Reading nanobody mutations against chorismate mutase

The target is chorismate mutase from Clostridiaceae: MYSIRGAITVERDTKEEVFTATTELFEKIVEENNLNIKDVFTIIFTATKDIKSAYPAEALRNIGLKHISYMCMQEMDVENSLNKCIRILVLVNGDKRQSEVKNVYLREAINLRPELNEGI

The starting nanobody, numbered sequentially rather than by an antibody scheme: QVQLVESGGGLVQAGGSLRLSCAASGSIDVIIEMGWYRQAPGKERELVAAINSVGRTNYADSVKGRFTISRDNAKNTVYLQMNSLKPEDTAVYYCNFKLFTVRDNRVGKESYWGKGTPVTVSS

Predicted complex (target, then binder):
């Protein structure tokens, strides 16, 4: 089993923007990792507290991904953190090593990529 | 299945105005972009205007300042207000919706097209 992380931002807190952003992020995760969606069994979302218009998971259920277990949570309210941000954690049944996964950071969330923010 | 129905085309004198509408029927869950394309006889279909999910617009240079695209999210409808029409604007106008879809255990993008509405601008 392995996991894939990602994040994306919205410009405005609307249901349409939350759904489009969430689906764009997941589509890119599927593409970059060559995923078979049937192997995805759990997706965990976080959203910053300034996102109140919709659950990101509803977007994926609406396009037919109903076999997946979803959880939507509020993101930690850390000082100076990125606003209007949706994060995703995708859990996958498969043989890929965790070191081989391609995490996906889109729009303003590109600044969250680990290789760009490496500390020690 | 998604079906697109255009309306508002017709014959108009140069300098006149028309408003095109395109309504989607069927299950529309996640829209990427809505737009208008046109095809004159003997020419390729070209983009006229598009509007994405965040309301950003894109116009062909030939229509900037004269045409306005807008959307009504509640009705899954896109509009094209065409002002200061020229004979060069004569074409069949096609509505296009781009959606996210799930196919073959992948997430992809699909385009849906209307049947087209003819617009004729006379001199």
């Amino acid at each position: 089993m392995y996991s894939i992380r990602g994040a994306i931002t919205v410009e405005r807190d609307t249901k349409e923007e939350v759904f489009t952003a969430t689906t764009e992020l997941f589509e890119k995760i599927v593409e970059e990792n060559n995923l078979n969606i049937k192997d995805v069994f759990t997706i965990i979302f976080t959203a910053t507290k300034d996102i109140k218009s919709a659950y990101p998971a509803e977007a994926l259920r609406n396009i037919g991904l109903k076999h997946i277990s979803y959880m939507c949570m509020q993101e930690m309210d850390v000082e100076n953190s990125l606003n209007k941000c949706i994060r995703i954690l995708v859990l996958v049944n498969g043989d890929k090593r965790q070191s081989e996964v391609k995490n996906v950071y889109l729009r303003e969330a590109i600044n969250l990529r680990p290789e760009l923010n490496e500390g020690i | 299945q998604v079906q697109l129905v255009e309306s508002g085309g017709g014959l108009v004198q140069a300098g006149g105005s028309l408003r095109l509408s395109c309504a989607a029927s069927g299950s529309i869950d996640v829209i990427i972009e809505m737009g208008w394309y046109r095809q004159a006889p003997g020419k390729e279909r070209e983009l006229v205007a598009a509007i994405n999910s965040v309301g950003r617009t894109n116009y062909a240079d030939s229509v900037k300042g004269r045409f306005t695209i807008s959307r009504d999210n509640a009705k899954n409808t896109v509009y094209l207000q065409m002002n200061s029409l020229k004979p060069e604007d004569t074409a069949v106008y096609y509505c296009n919706f781009k959606l996210f879809t799930v196919r073959d255990n992948r997430v992809g993008k699909e385009s849906y097209w209307g049947k087209g509405t003819p617009v004729t601008v006379s001199s």

Every statement about binding here rests on computed structures, and neither structures nor outcomes come from measurement.

What happens on changing the binder's valine 107 to tryptophan, in CDR3? Prediction: the mutant is far less likely to bind, by the model. Val107 rests against the target's Phe26, Glu27 and Ile63, whereas with tryptophan the nanobody finds no reliable placement. The large indole probably cannot fit against these helical residues. The starting design remains the incumbent, the best so far.

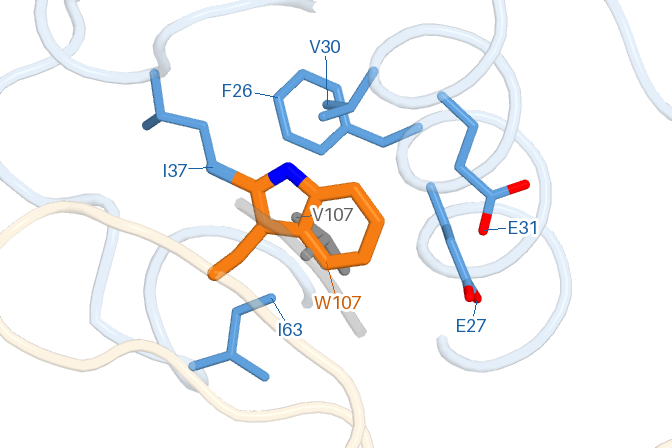
Valine 107 to tryptophan near target Phe26, Glu27 and Ile63, with the old side chain gray, the new one orange and target residues blue. Dashes in these pictures mark polar contacts in a single prediction; some don't hold up in repeat predictions, and the text doesn't count them.

How about valine 54 to serine, in CDR2? Prediction: it comes out far ahead and becomes the incumbent. Both residues touch the target's Glu17 and make a backbone hydrogen bond to its Arg12. Nearby, binder Ser53 gains contact with target Glu16 and a hydrogen bond to Thr20, while binder Val30 reaches target Ala59. A polar side chain may suit these charged surroundings and help the loop settle.

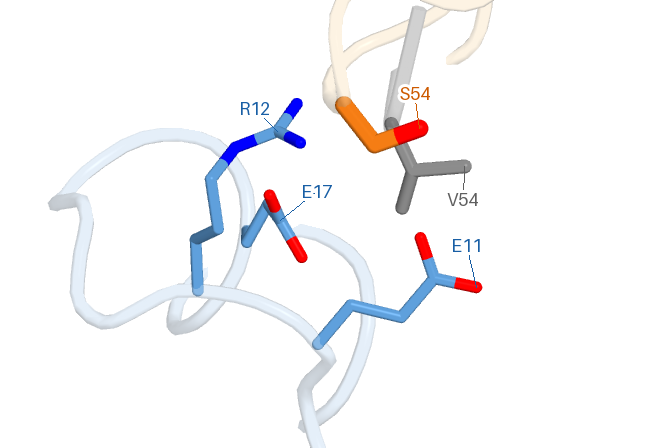
Valine 54 to serine beside target Glu11, Arg12 and Glu17.

What does asparagine 105 to phenylalanine do in CDR3? Prediction: the mutation is harmful and is dropped. The backbone hydrogen bond to target Ile37 and the contact with Asn36 persist, and the ring adds Lys38. However, binder Lys109 loses its salt bridge to target Glu27, which may outweigh the added packing.

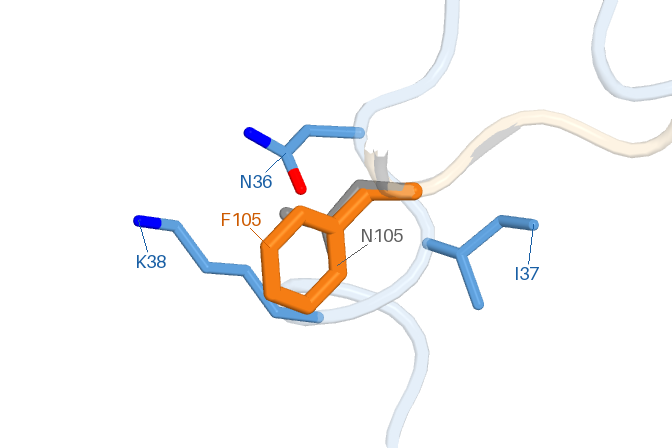
Asparagine 105 to phenylalanine beside target Asn36, Ile37 and Lys38.

Back in CDR2, what follows from serine 53 to glycine? Prediction: this mutant falls far behind the incumbent. Serine lies against the target's Glu16 and Thr20 and hydrogen bonds to the latter, while glycine only grazes Glu17 and Thr20. Binder Val30 also loses target Ala59. Removing the side chain plausibly leaves a gap and loosens the loop.

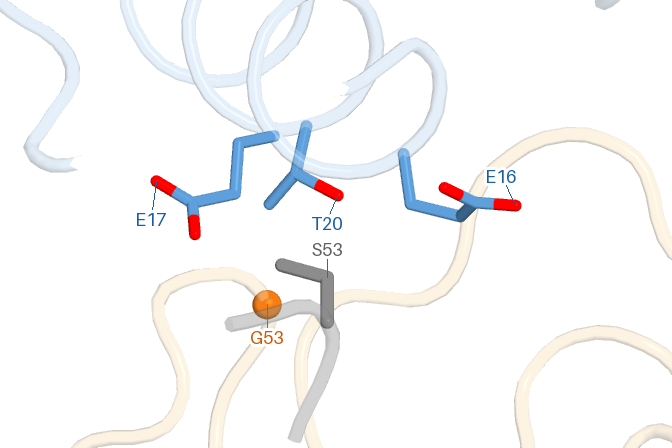
Serine 53 to glycine facing target Glu16, Glu17 and Thr20.

And serine 53 to proline? Prediction: the mutation is harmless but brings no gain, so serine stays. Proline keeps the packing against target Glu16 and Thr20, although the hydrogen bond disappears, as does the salt bridge from binder Lys109. Taken with glycine, this suggests that filling the space matters more than supplying a hydroxyl.

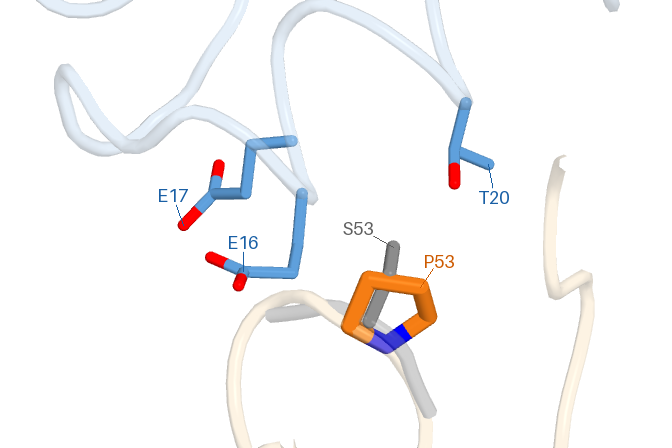
Serine 53 to proline facing target Glu16, Glu17 and Thr20.

How does lysine 109 to arginine fare, in CDR3? Prediction: the mutant is more likely to bind, and it takes over as incumbent. Either residue forms a salt bridge with target Glu27, and binder Ile31 actually loses its backbone hydrogen bond to target Thr20. Arginine's broad guanidinium group may pair better with the carboxylate, but the contacts alone do not explain the gain.

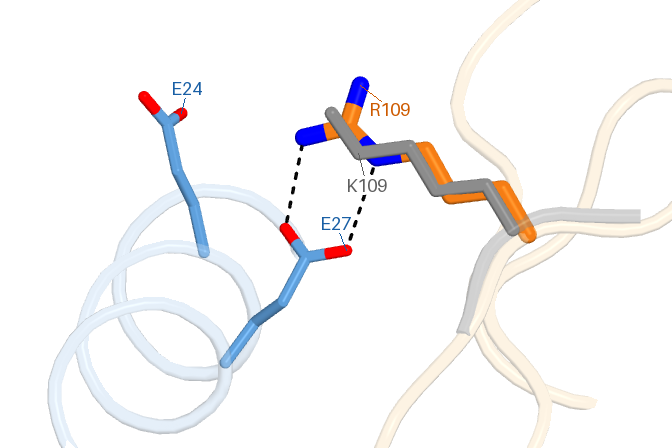
Lysine 109 to arginine with target Glu24 and Glu27.

What comes of phenylalanine 100 to isoleucine, also in CDR3? Prediction: it is very harmful. The ring spans the target's Thr20, Thr23, Glu24 and Glu27, and isoleucine no longer reaches Thr20. Binder Val30 trades target Phe19, Ala59 and Ile63 for Thr23, while binder Val107 picks up target Val30 and Ile37. The flat ring seems to hold neighbouring parts of the interface in position.

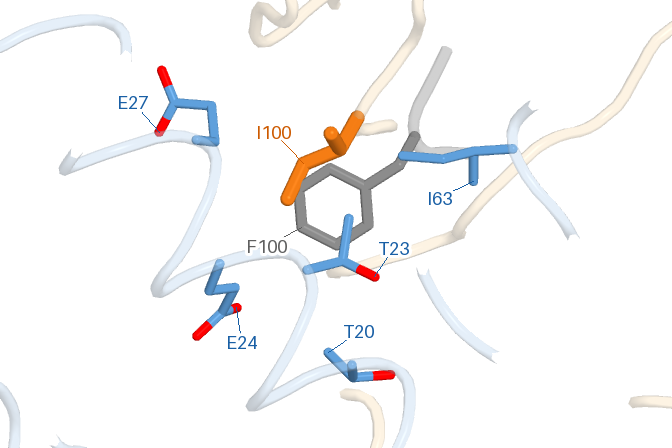
Phenylalanine 100 to isoleucine among target Thr20, Thr23, Glu24 and Glu27.

Where does serine 54 to proline leave the design? Prediction: it comes out behind. Position 54 keeps its contacts with target Arg12 and Glu17, but binder Ser53 exchanges its packing against target Glu16 for a hydrogen bond to that residue's backbone. The rigid, nonpolar ring may shift CDR2 unfavorably.

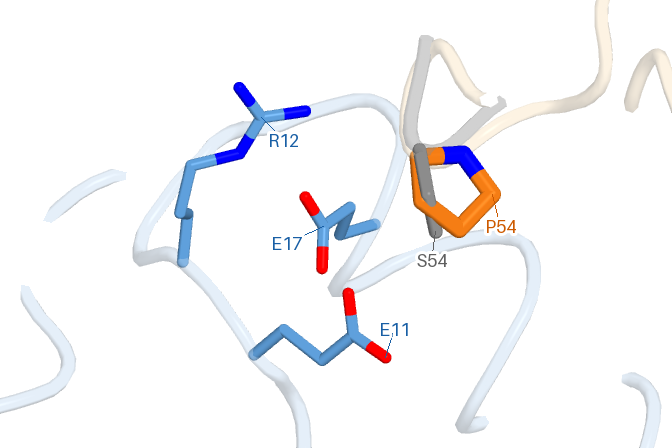
Serine 54 to proline beside target Glu11, Arg12 and Glu17.

What about phenylalanine 100 to leucine? Prediction: binding becomes far less likely. The incumbent's ring lies along a target helix from Thr20 to Glu27, but the leucine mutant has no dependable bound arrangement. Since isoleucine also falls far behind, hydrophobicity alone appears insufficient, and the ring's shape and reach probably count.

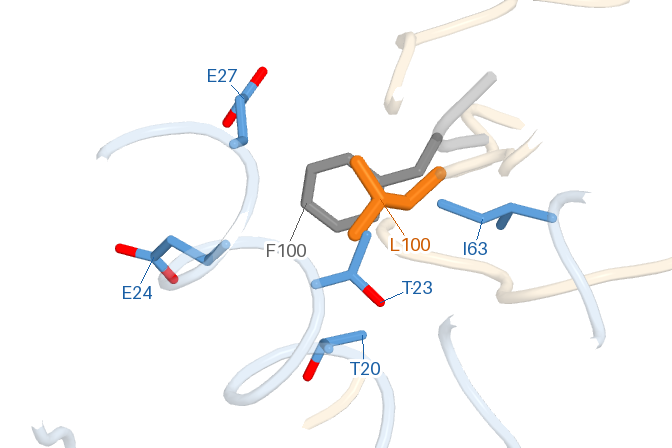
Phenylalanine 100 to leucine, overlaid on the earlier design's pose, with target Thr20, Thr23, Glu24 and Glu27.

In the binder's CDR1, what is the effect of valine 30 to histidine? Prediction: the mutant trails the incumbent. Valine sits in a largely nonpolar patch formed by target Phe19, Thr20, Ala59 and Ile63. Histidine instead meets Thr23, Asn62 and Ile63 and hydrogen bonds to the Ala59 backbone. Binder Asp29 and Ile31 gain contacts, but Ser53 loses its hydrogen bond to target Thr20. The new interactions apparently do not repay the loss of valine's fit.

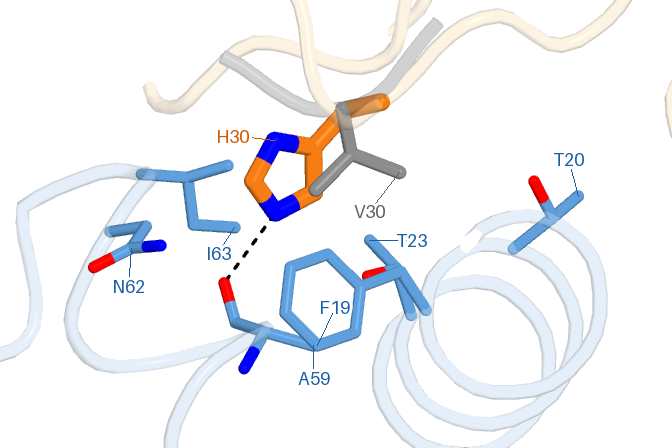
Valine 30 to histidine among target Phe19, Thr20, Thr23, Ala59, Asn62 and Ile63.

How does the model treat valine 107 to asparagine? Prediction: the mutation is strongly harmful. Valine nestles against target Phe26 and Glu27, and with asparagine no convincing complex emerges. Asparagine is close to valine in size but polar, so together with tryptophan it suggests a site that needs something both compact and nonpolar.

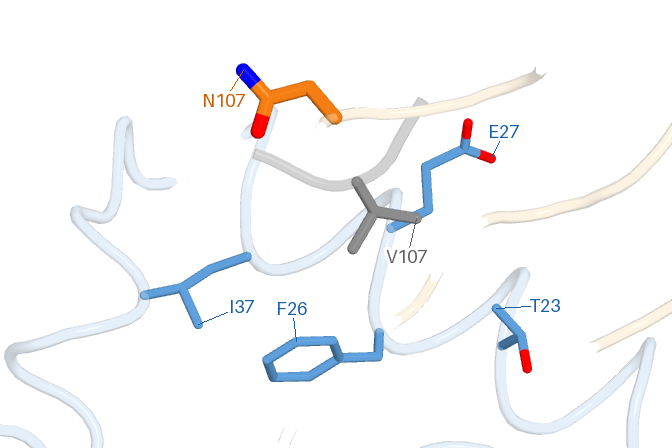
Valine 107 to asparagine, overlaid on the earlier design's pose, with target Thr23, Phe26, Glu27 and Ile37.

What if the mutation is the binder's valine 30 to tyrosine? Prediction: this mutant lands far behind. Valine fits among target Phe19, Thr20, Ala59 and Ile63, but the model cannot place the tyrosine version with any assurance. Crowding is a reasonable inference, since histidine is already larger than valine and tyrosine is larger still.

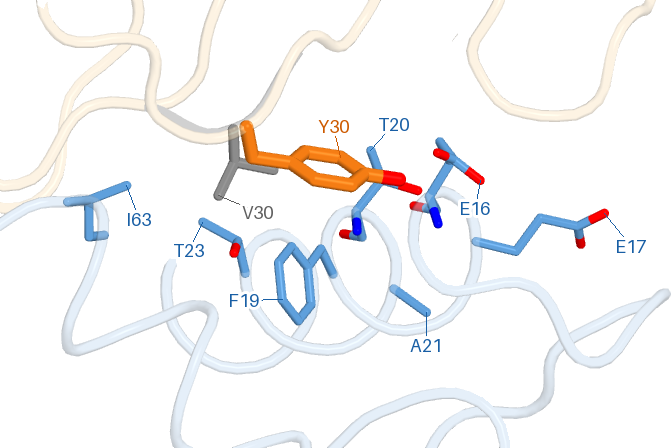
Valine 30 to tyrosine, overlaid on the earlier design's pose, near target Phe19, Thr20, Thr23 and Ile63.

What does glycine 108 to tyrosine do in CDR3? Prediction: the mutant is less likely to bind. Glycine just brushes target Glu27, and tyrosine finds no lasting partner. Binder Ser54 and Arg56 gain contacts with target Glu11, and binder Ile31 regains its bond to target Thr20. Yet binder Val30 loses target Ala59, and binder Phe100 loses target Thr20. The added bulk may disturb the central packing.

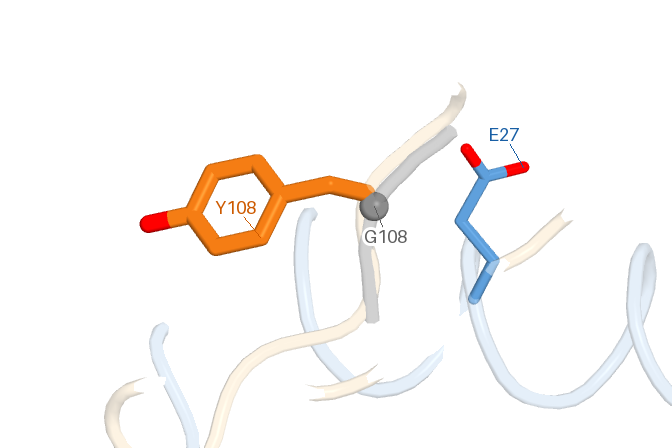
Glycine 108 to tyrosine near target Glu27.

How about aspartate 29 to glycine, in CDR1? Prediction: the mutation is helpful and joins the incumbent. Aspartate leans on the target's Ile63, while glycine only skims Asn62 and Ile63. No substantial new contact explains the gain. Removing a charge from beside a hydrophobic residue, or freeing the backbone next to binder Val30, could be responsible.

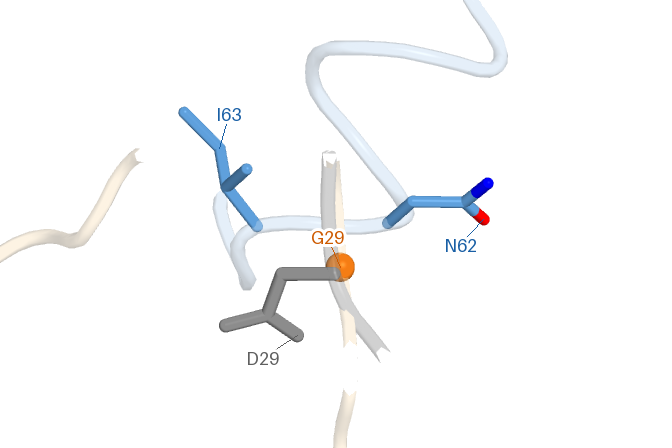
Aspartate 29 to glycine near target Asn62 and Ile63.

And serine 54 to lysine? Prediction: it comes out about level, so serine is retained. In the incumbent, Ser54 touches target Glu17. Lysine keeps that contact and adds packing and a salt bridge with Glu11, plus a backbone hydrogen bond to Arg12. It also approaches the target's Arg107, whose like charge may cancel the benefit.

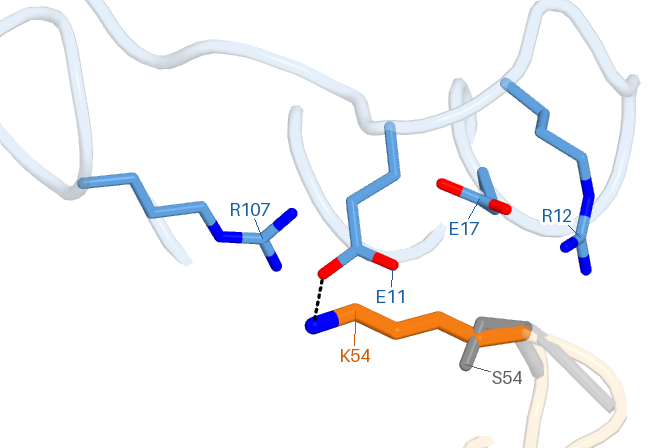
Serine 54 to lysine with target Glu11, Arg12, Glu17 and Arg107.

The best design of the series carries valine 54 to serine, lysine 109 to arginine and aspartate 29 to glycine. It comes out far ahead of the start in the prediction, with a confidently modelled interface.

Its sequence is: QVQLVESGGGLVQAGGSLRLSCAASGSIGVIIEMGWYRQAPGKERELVAAINSSGRTNYADSVKGRFTISRDNAKNTVYLQMNSLKPEDTAVYYCNFKLFTVRDNRVGRESYWGKGTPVTVSS

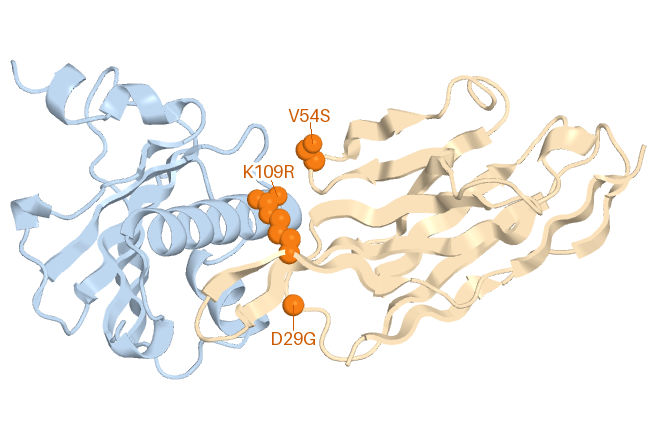
The whole final complex, with the target pale blue, the binder pale orange and side chains that differ from the start as orange spheres.

The predictions favor a binder that sets closely fitting nonpolar side chains against the target's helices. Binder Val30 covers target Phe19, Thr20, Ala59 and Ile63, the aromatic ring of binder Phe100 lies over target Thr20, Thr23 and Glu24, and binder Val107 meets target Phe26 and Glu27. Around this core, they favor serine or proline at binder position 53, a polar residue such as serine or lysine at 54, arginine at 109 to pair with target Glu27, asparagine at 105 along the target's Asn36 to Lys38 stretch, and glycine at 29 and 108. Binder Arg56, Asn73, Val102 and Arg106 also contact the target, though no mutant tests them.

The predictions argue against large rings at binder positions 30, 105, 107 and 108, a polar amide at 107, leucine or isoleucine at 100, glycine at 53, and valine or proline at 54. Extra contacts do not reliably improve predicted binding, especially when they unsettle the packing already in place.